The chemical problem at this site was a mixed surface: exposed isoleucines and aromatic rings that invite burial, interrupted by loops whose charges and backbone groups need water or a polar partner. The target was a predicted nucleic acid-binding protein with a PIN domain from Segatella buccae, and the binder was a helical, 92-residue minibinder.

Target: MRYLLDTNILVYSIIDRDSLCTDVKEILSDYDNSFYISAETVKELIVLFRKGRIGSRIWKTAKEMVDSISYDYFITVLPVDNEVMKTYSSLNINENENHNDPSDHVIISQAITLKIPLISSDRKFAFYERQGLDFVYNHK

Starting binder: MDLDELMERFNKLLFSDDEELIPALEAALEELIERLAYLYPDDEEVRELRREYEEAVRARDGGISEDALYEIGRAAVRLGILNLKRSHRARR

Computed backbone of the complex, before any changes:
């Protein structure tokens, strides 16, 4: 099975498995599964690195960090192409729960476009299920 | 403690980015390498990683440089995941 991870699930899978519910732990520990992150997540990590919030002793450059995460953890980075942006342009936003994060909207749109499950801890993502999102909820 | 838990503990220390935790990180790496060698004694990459670790410790007379710690540590995590993947593929 192929799974898209949001930024928080990526972090939990590497350094905080106690934040993962049993079902999500089983998915992430099944080594027949393939794991993906959006290029939007990579952008978020680069911003955190440049701010000194992550990895300042481990990696000398943001490029080194980006290369290491995919290579060392067997995570594939998915590009955000025009088909994803077309999905995003038609996405109905969860305004009732103030889901205002454009990076989340892009990642959700990518999961819908590619028809792959998205794992997230954010309950607000359930709103997008009727728009084609296959949502794997981490309820921890 | 299984291999996944050892890798998680190593990664938690690694990503703490805390100079004061370097001794704990080195101890965690040694435990991870010994577990890999125990679980996968016939894996050439694991044997080579163990030799590289032992040489890096010996070269500094009982310590390991931060650069070697990070490089060998990342390789150890990668080999742990790779061998877990190989075990699942062999069952298919």
């Amino acid at each position: 099975m192929r799974y898209l991870l949001d930024t928080n699930i990526l972090v939990y899978s590497i350094i905080d498995r106690d934040s993962l519910c049993t079902d999500v732990k089983e998915i992430l520990s099944d080594y027949d599964n393939s794991f993906y992150i959006s290029a939007e997540t990579v952008k978020e990590l680069i911003v955190l690195f440049r701010k000194g919030r992550i990895g300042s002793r481990i990696w000398k450059t943001a490029k080194e960090m980006v290369d290491s995460i995919s290579y060392d953890y067997f995570i594939t980075v998915l590009p955000v192409d025009n088909e994803v942006m077309k999905t995003y342009s038609s996405l109905n936003i969860n305004e009732n729960e103030n889901h205002n994060d454009p990076s989340d909207h892009v990642i959700i749109s990518q999961a819908i476009t590619l028809k792959i499950p998205l794992i997230s801890s954010d309950r607000k993502f359930a709103f997008y299920e009727r728009q084609g999102l296959d949502f794997v909820y981490n309820h921890k | 403690m299984d291999l996944d838990e050892l890798m998680e503990r190593f990664n938690k220390l690694l990503f703490s980015d805390d100079e004061e935790l370097i001794p704990a990180l080195e101890a965690a790496l040694e435990e991870l390498i010994e577990r890999l060698a125990y679980l996968y004694p016939d894996d050439e990459e694991v044997r080579e990683l163990r030799r590289e670790y032992e040489e890096a410790v010996r070269a500094r007379d009982g310590g390991i440089s931060e650069d070697a710690l990070y490089e060998i540590g990342r390789a150890a995590v990668r080999l742990g995941i790779l061998n877990l993947k190989r075990s699942h593929r062999a069952r298919r």

Nobody measured binding here; every structure and outcome came from a prediction model. Each round made one or more swaps in the template, meaning the best design so far.

## Round 1: D4Y

What D4Y did, basically, was leave predicted binding as it was. This first-helix position traded a hydrogen bond to target Y31 for a hydrogen bond and packing with target R17, apparently an even exchange. The template kept D4.

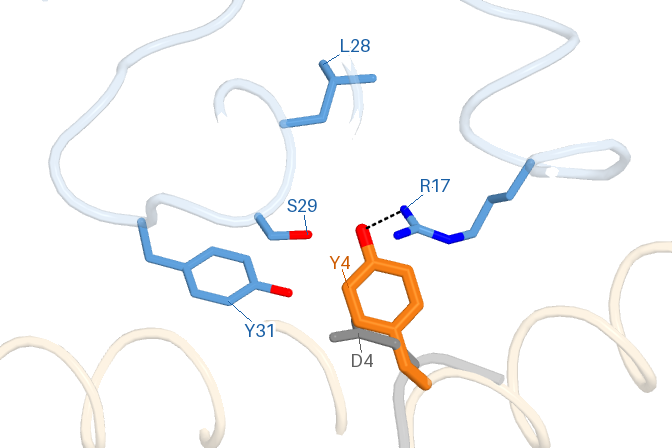
D4Y near target R17 and Y31, with the old side chain gray, the new one orange and target residues blue. These views use one predicted model apiece and draw its polar contacts as dashes; the description keeps to bonds found in a majority of the models.

## Round 2: R78Y

With R78Y, the design ranked below the template in predicted binding. Tyrosine still lay against target Y71, D72 and F74 from helix 4, but lost arginine's hydrogen bonds to the Y71 side chain and backbone. Covering that patch was probably not enough, and R78 stayed.

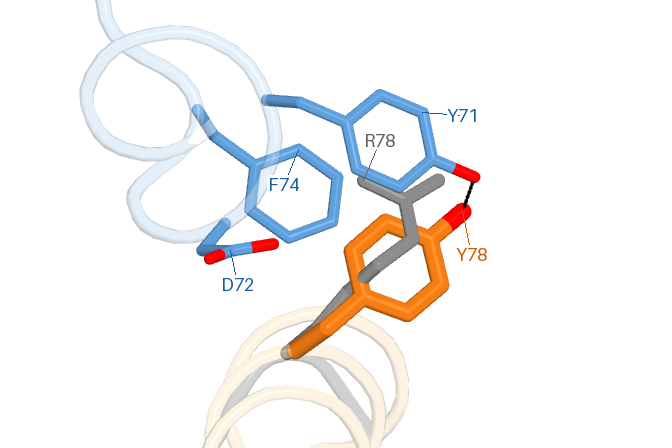
R78Y beside target Y71, D72 and F74.

## Round 3: N11L+K12V

N11L+K12V was predicted to reduce affinity sharply and was dropped. In helix 1, leucine preserved asparagine's contact with target I14 and Y73 but could not hydrogen-bond to Y73. Valine sat against target I15, which lysine had only grazed. The missing hydrogen bond was a plausible cause, though either swap could have contributed.

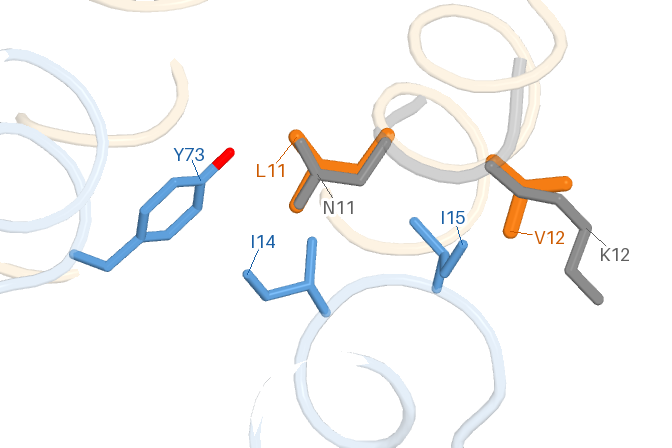
N11L+K12V with target I14, I15 and Y73.

## Round 4: F15E

F15E seemed to hurt modelled binding badly. From helix 1, the phenylalanine had nestled among target I14, I15, I58, W59 and Y73, whereas glutamate reached only I15 and I58. Putting a carboxylate among hydrophobic groups likely cost both packing and hydration, so F15 remained.

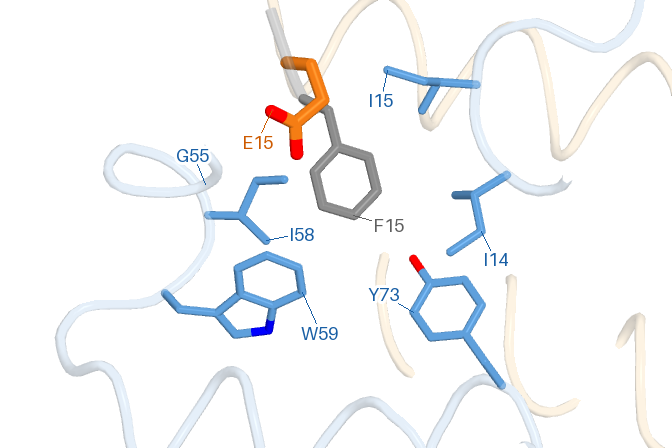
F15E amid target I14, I15, I58, W59 and Y73.

## Round 5: L14E+D17Y

The predicted outcome of L14E+D17Y was a loss. Binder position 14 left target I58 and hydrogen-bonded to S56 instead. In the binder's loop, tyrosine kept aspartate's bond to the target S56 backbone but lost those to the S56 side chain and R57 backbone. Blame could not be divided, and neither swap was kept.

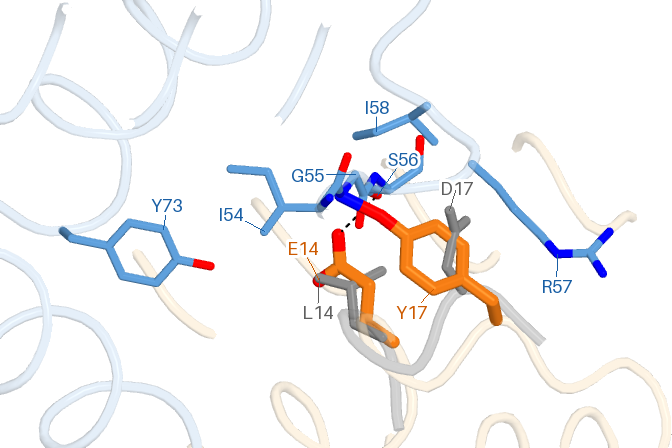
L14E+D17Y along target G55, S56, R57 and I58.

## Round 6: E19M

Computed against the template, E19M came out flat for binding. Methionine in helix 2 still touched target R57 but gave up the salt bridge, suggesting that this ion pair was dispensable. The template was unchanged.

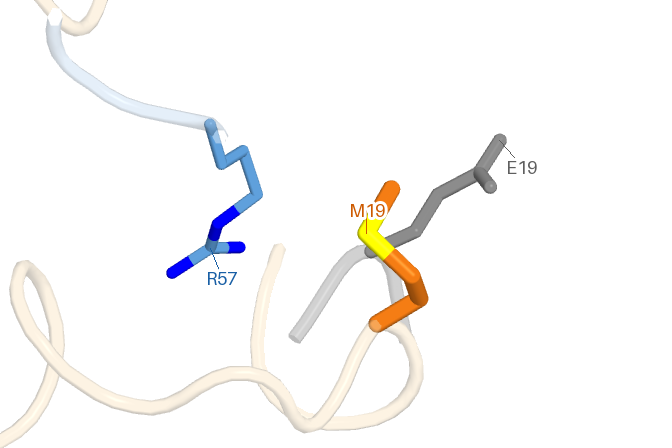
E19M next to target R57.

## Round 7: K12N

What K12N did was weaken predicted binding, so it was discarded. Both side chains only skimmed the target, and their own contacts explained little. The effect may have been indirect: binder E8 lost its hold on target I15 and the R17 backbone and sat near the like-charged D18.

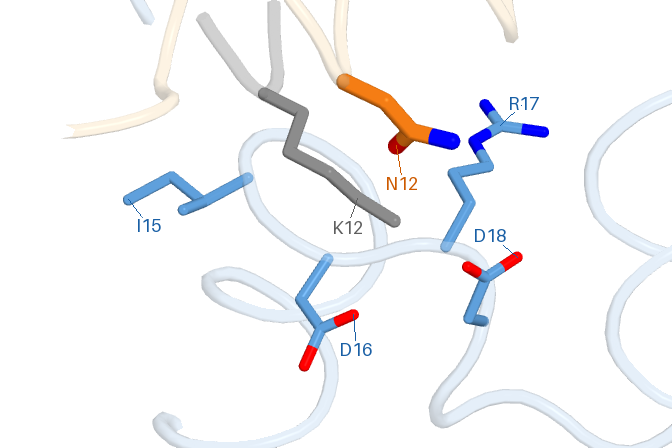
K12N near target I15, D16, R17 and D18.

## Round 8: Y70P+L84H

With Y70P+L84H, predicted binding fell far below the template's. Tyrosine had covered target R57 and I58, while proline met only I58. Histidine, like leucine, touched target Y31. Proline lacks the amide hydrogen a helix needs and may have strained helix 4, but it was never tested alone. Both swaps were dropped.

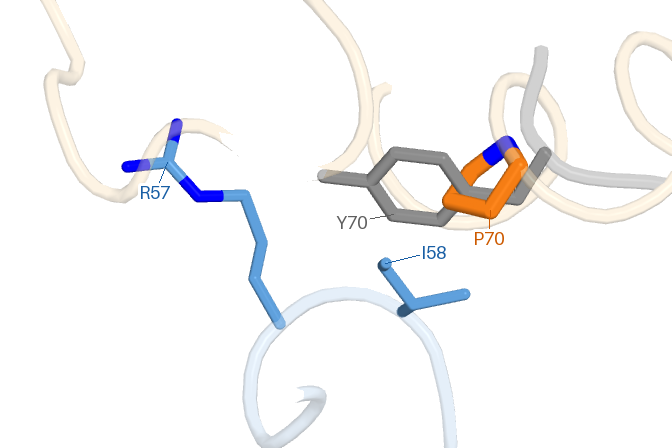
Y70P beside target R57 and I58.

## Round 9: D17E

D17E was predicted to enhance affinity and became the template. With an extra methylene, this binder loop residue reached target I54 and I58. It kept aspartate's hydrogen bonds to the target S56 and R57 backbone and traded the one to the S56 side chain for the G55 backbone. The longer reach probably suited this loop better.

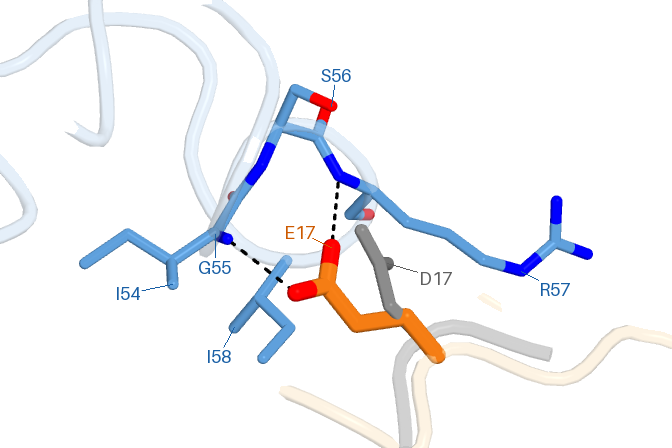
D17E against the target loop from I54 to I58.

## Round 10: N11Q

N11Q seemed to hurt computed binding, and N11 stayed. Glutamine retained the hydrogen bond to target Y73 but lost asparagine's snug contact with I14 and Y73. Read alongside round 3, this suggested that the position needed both a polar group and a compact fit.

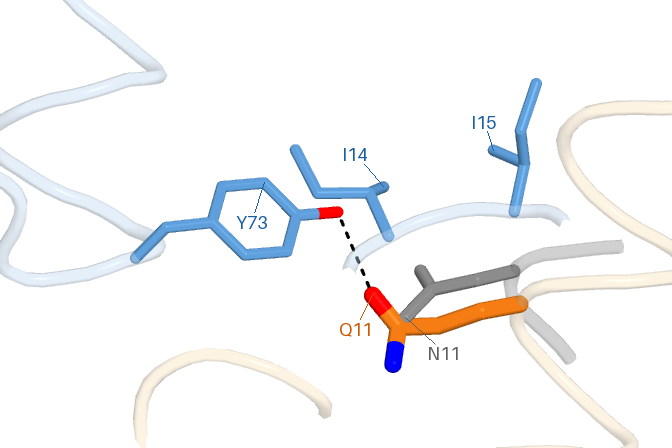
N11Q with target I14, I15 and Y73.

## Round 11: H88R

For predicted engagement of the target, H88R brought no real change. Late in helix 4, histidine had hydrogen-bonded to target D30 and D32 and leaned on Y31. Arginine made salt bridges to those aspartates but left Y31, perhaps cancelling any gain. H88 was retained.

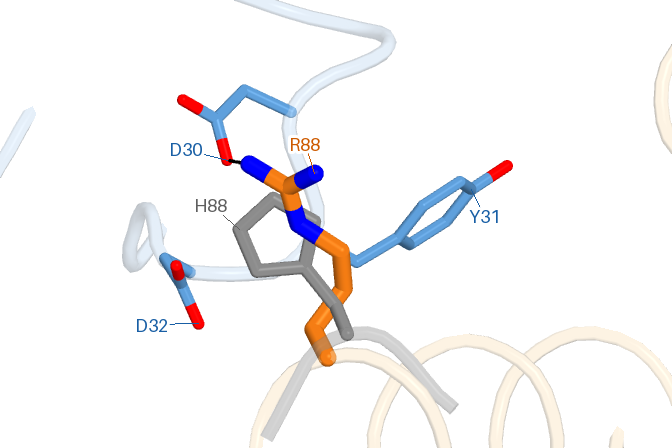
H88R facing target D30, Y31 and D32.

## Round 12: D4E+L14M

Computed against the template, D4E+L14M was positive for binding, and both swaps were carried forward. Binder E4 still hydrogen-bonded to target Y31, and binder M14 still rested on target I58. Elsewhere, binder R78 regained its bond to the target Y71 backbone. These contacts did not clearly explain the gain, and neither swap could be credited alone.

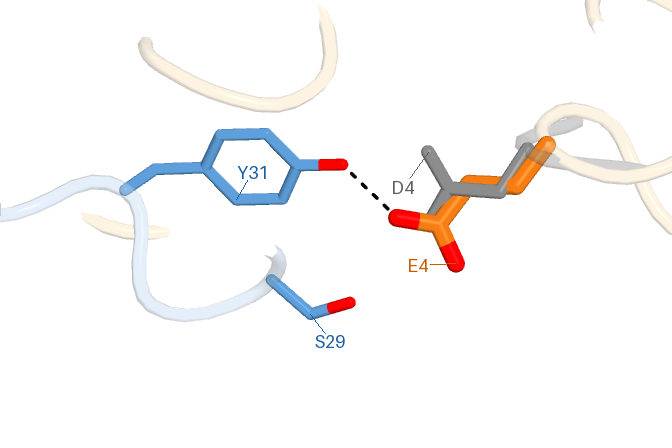
D4E near target S29 and Y31.

## Round 13: L84M

L84M basically left modelled binding where it was. Either side chain lay against target Y31 from helix 4, so that ring seemed equally content with branched or unbranched hydrophobic cover. L84 stayed.

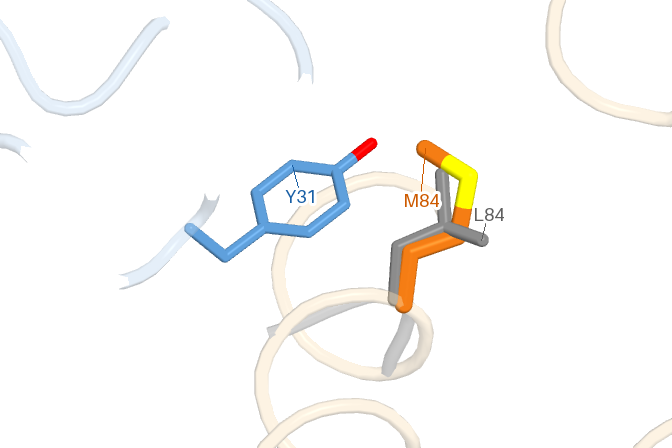
L84M against target Y31.

## Round 14: E71R+L84M

With E71R+L84M, the design ranked alongside the template in predicted binding. Binder position 71, in helix 4, made no lasting target contact with either charge, and M84 again met target Y31. Given round 13, the charge reversal appeared neutral too. Neither was adopted.

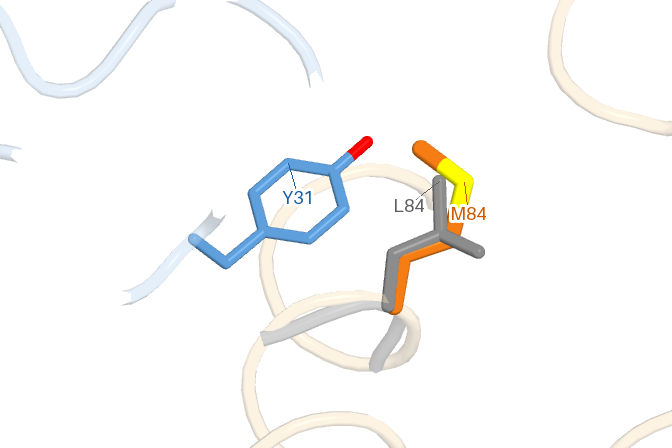
L84M beside target Y31.

## Round 15: E17L+H88V

E17L+H88V was predicted to preserve affinity, and the template stood. Binder L17 lost glutamate's hydrogen bonds to the target backbone but still touched I54, R57 and I58. Binder V88 lost histidine's bonds to target D30 and D32 while staying against Y31 and D32. Unless the swaps offset each other, packing may have mattered more than hydrogen bonding at both positions.

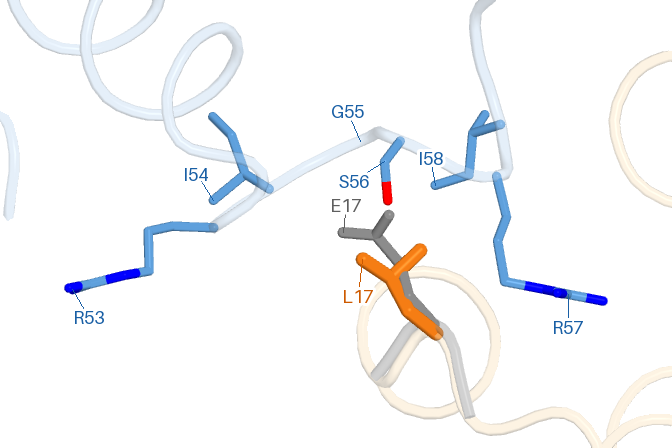
E17L along target I54, G55, S56, R57 and I58.

## Round 16: F15M

F15M seemed to do nothing to predicted binding and was not kept. Methionine held on to target I14 and I15 and picked up Y73 while losing I58 and W59. Set against round 4, this implied a need for hydrophobic bulk, though not necessarily a ring.

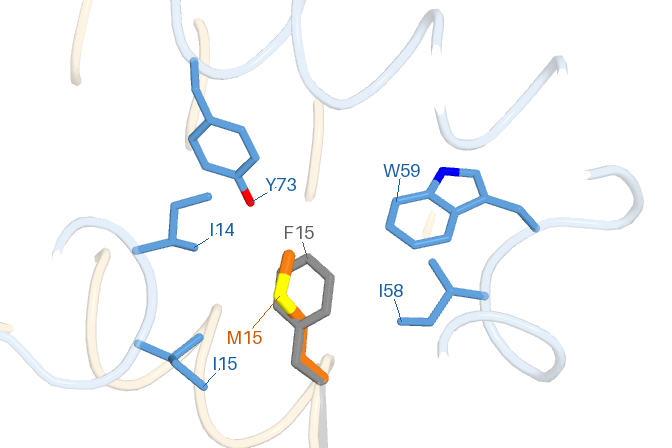
F15M among target I14, I15, I58, W59 and Y73.

## What the target wants

The best design came from round 12. It carried D4E+L14M+D17E and had a confidently modelled interface, with better predicted binding than the start.

Final binder: MDLEELMERFNKLMFSEDEELIPALEAALEELIERLAYLYPDDEEVRELRREYEEAVRARDGGISEDALYEIGRAAVRLGILNLKRSHRARR

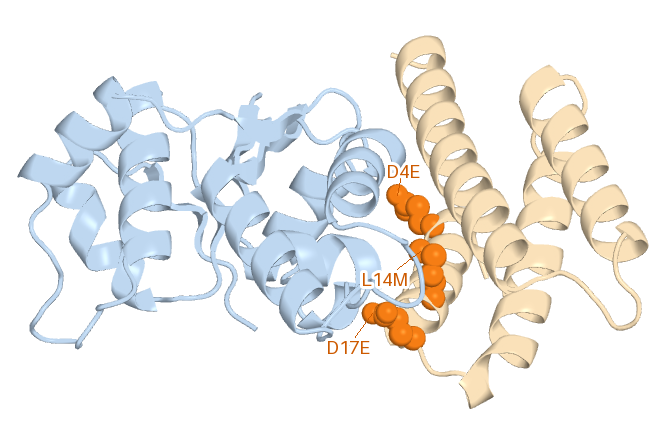
The final complex, with the target pale blue, the binder pale orange and side chains changed from the start as orange spheres.

The predictions favored a large hydrophobic side chain at binder 15, phenylalanine or methionine, against the patch around target I14 and I15. Beside it, they favored a compact asparagine at 11 that could both fit against and hydrogen-bond to target Y73. At 17, glutamate beat aspartate, probably by reaching farther along the target loop, and leucine was tolerated in a paired swap. The best design also had methionine at 14 covering target I58, and glutamate at 4 bonding to target Y31.

In helix 4, the predictions favored arginine at 78 for its hydrogen bonds to target Y71, and an intact Y70 over target R57 and I58. Binder V77, I81, L82 and K85 covered the target's Y73, F74 and Y31 rings but were never varied. Binder positions 19, 71, 84 and 88 accepted swaps without predicted gain, although L84H belonged to a heavily penalized pair.

The modelled results argued against a carboxylate at 15, glutamine at 11, asparagine at 12, tyrosine at 78 and, less directly, proline within helix 4. Overall, they favored covering the target's hydrophobic patches and keeping well-fitted hydrogen bonds to its Y71 and Y73, with little reward for extra salt bridges at the rim.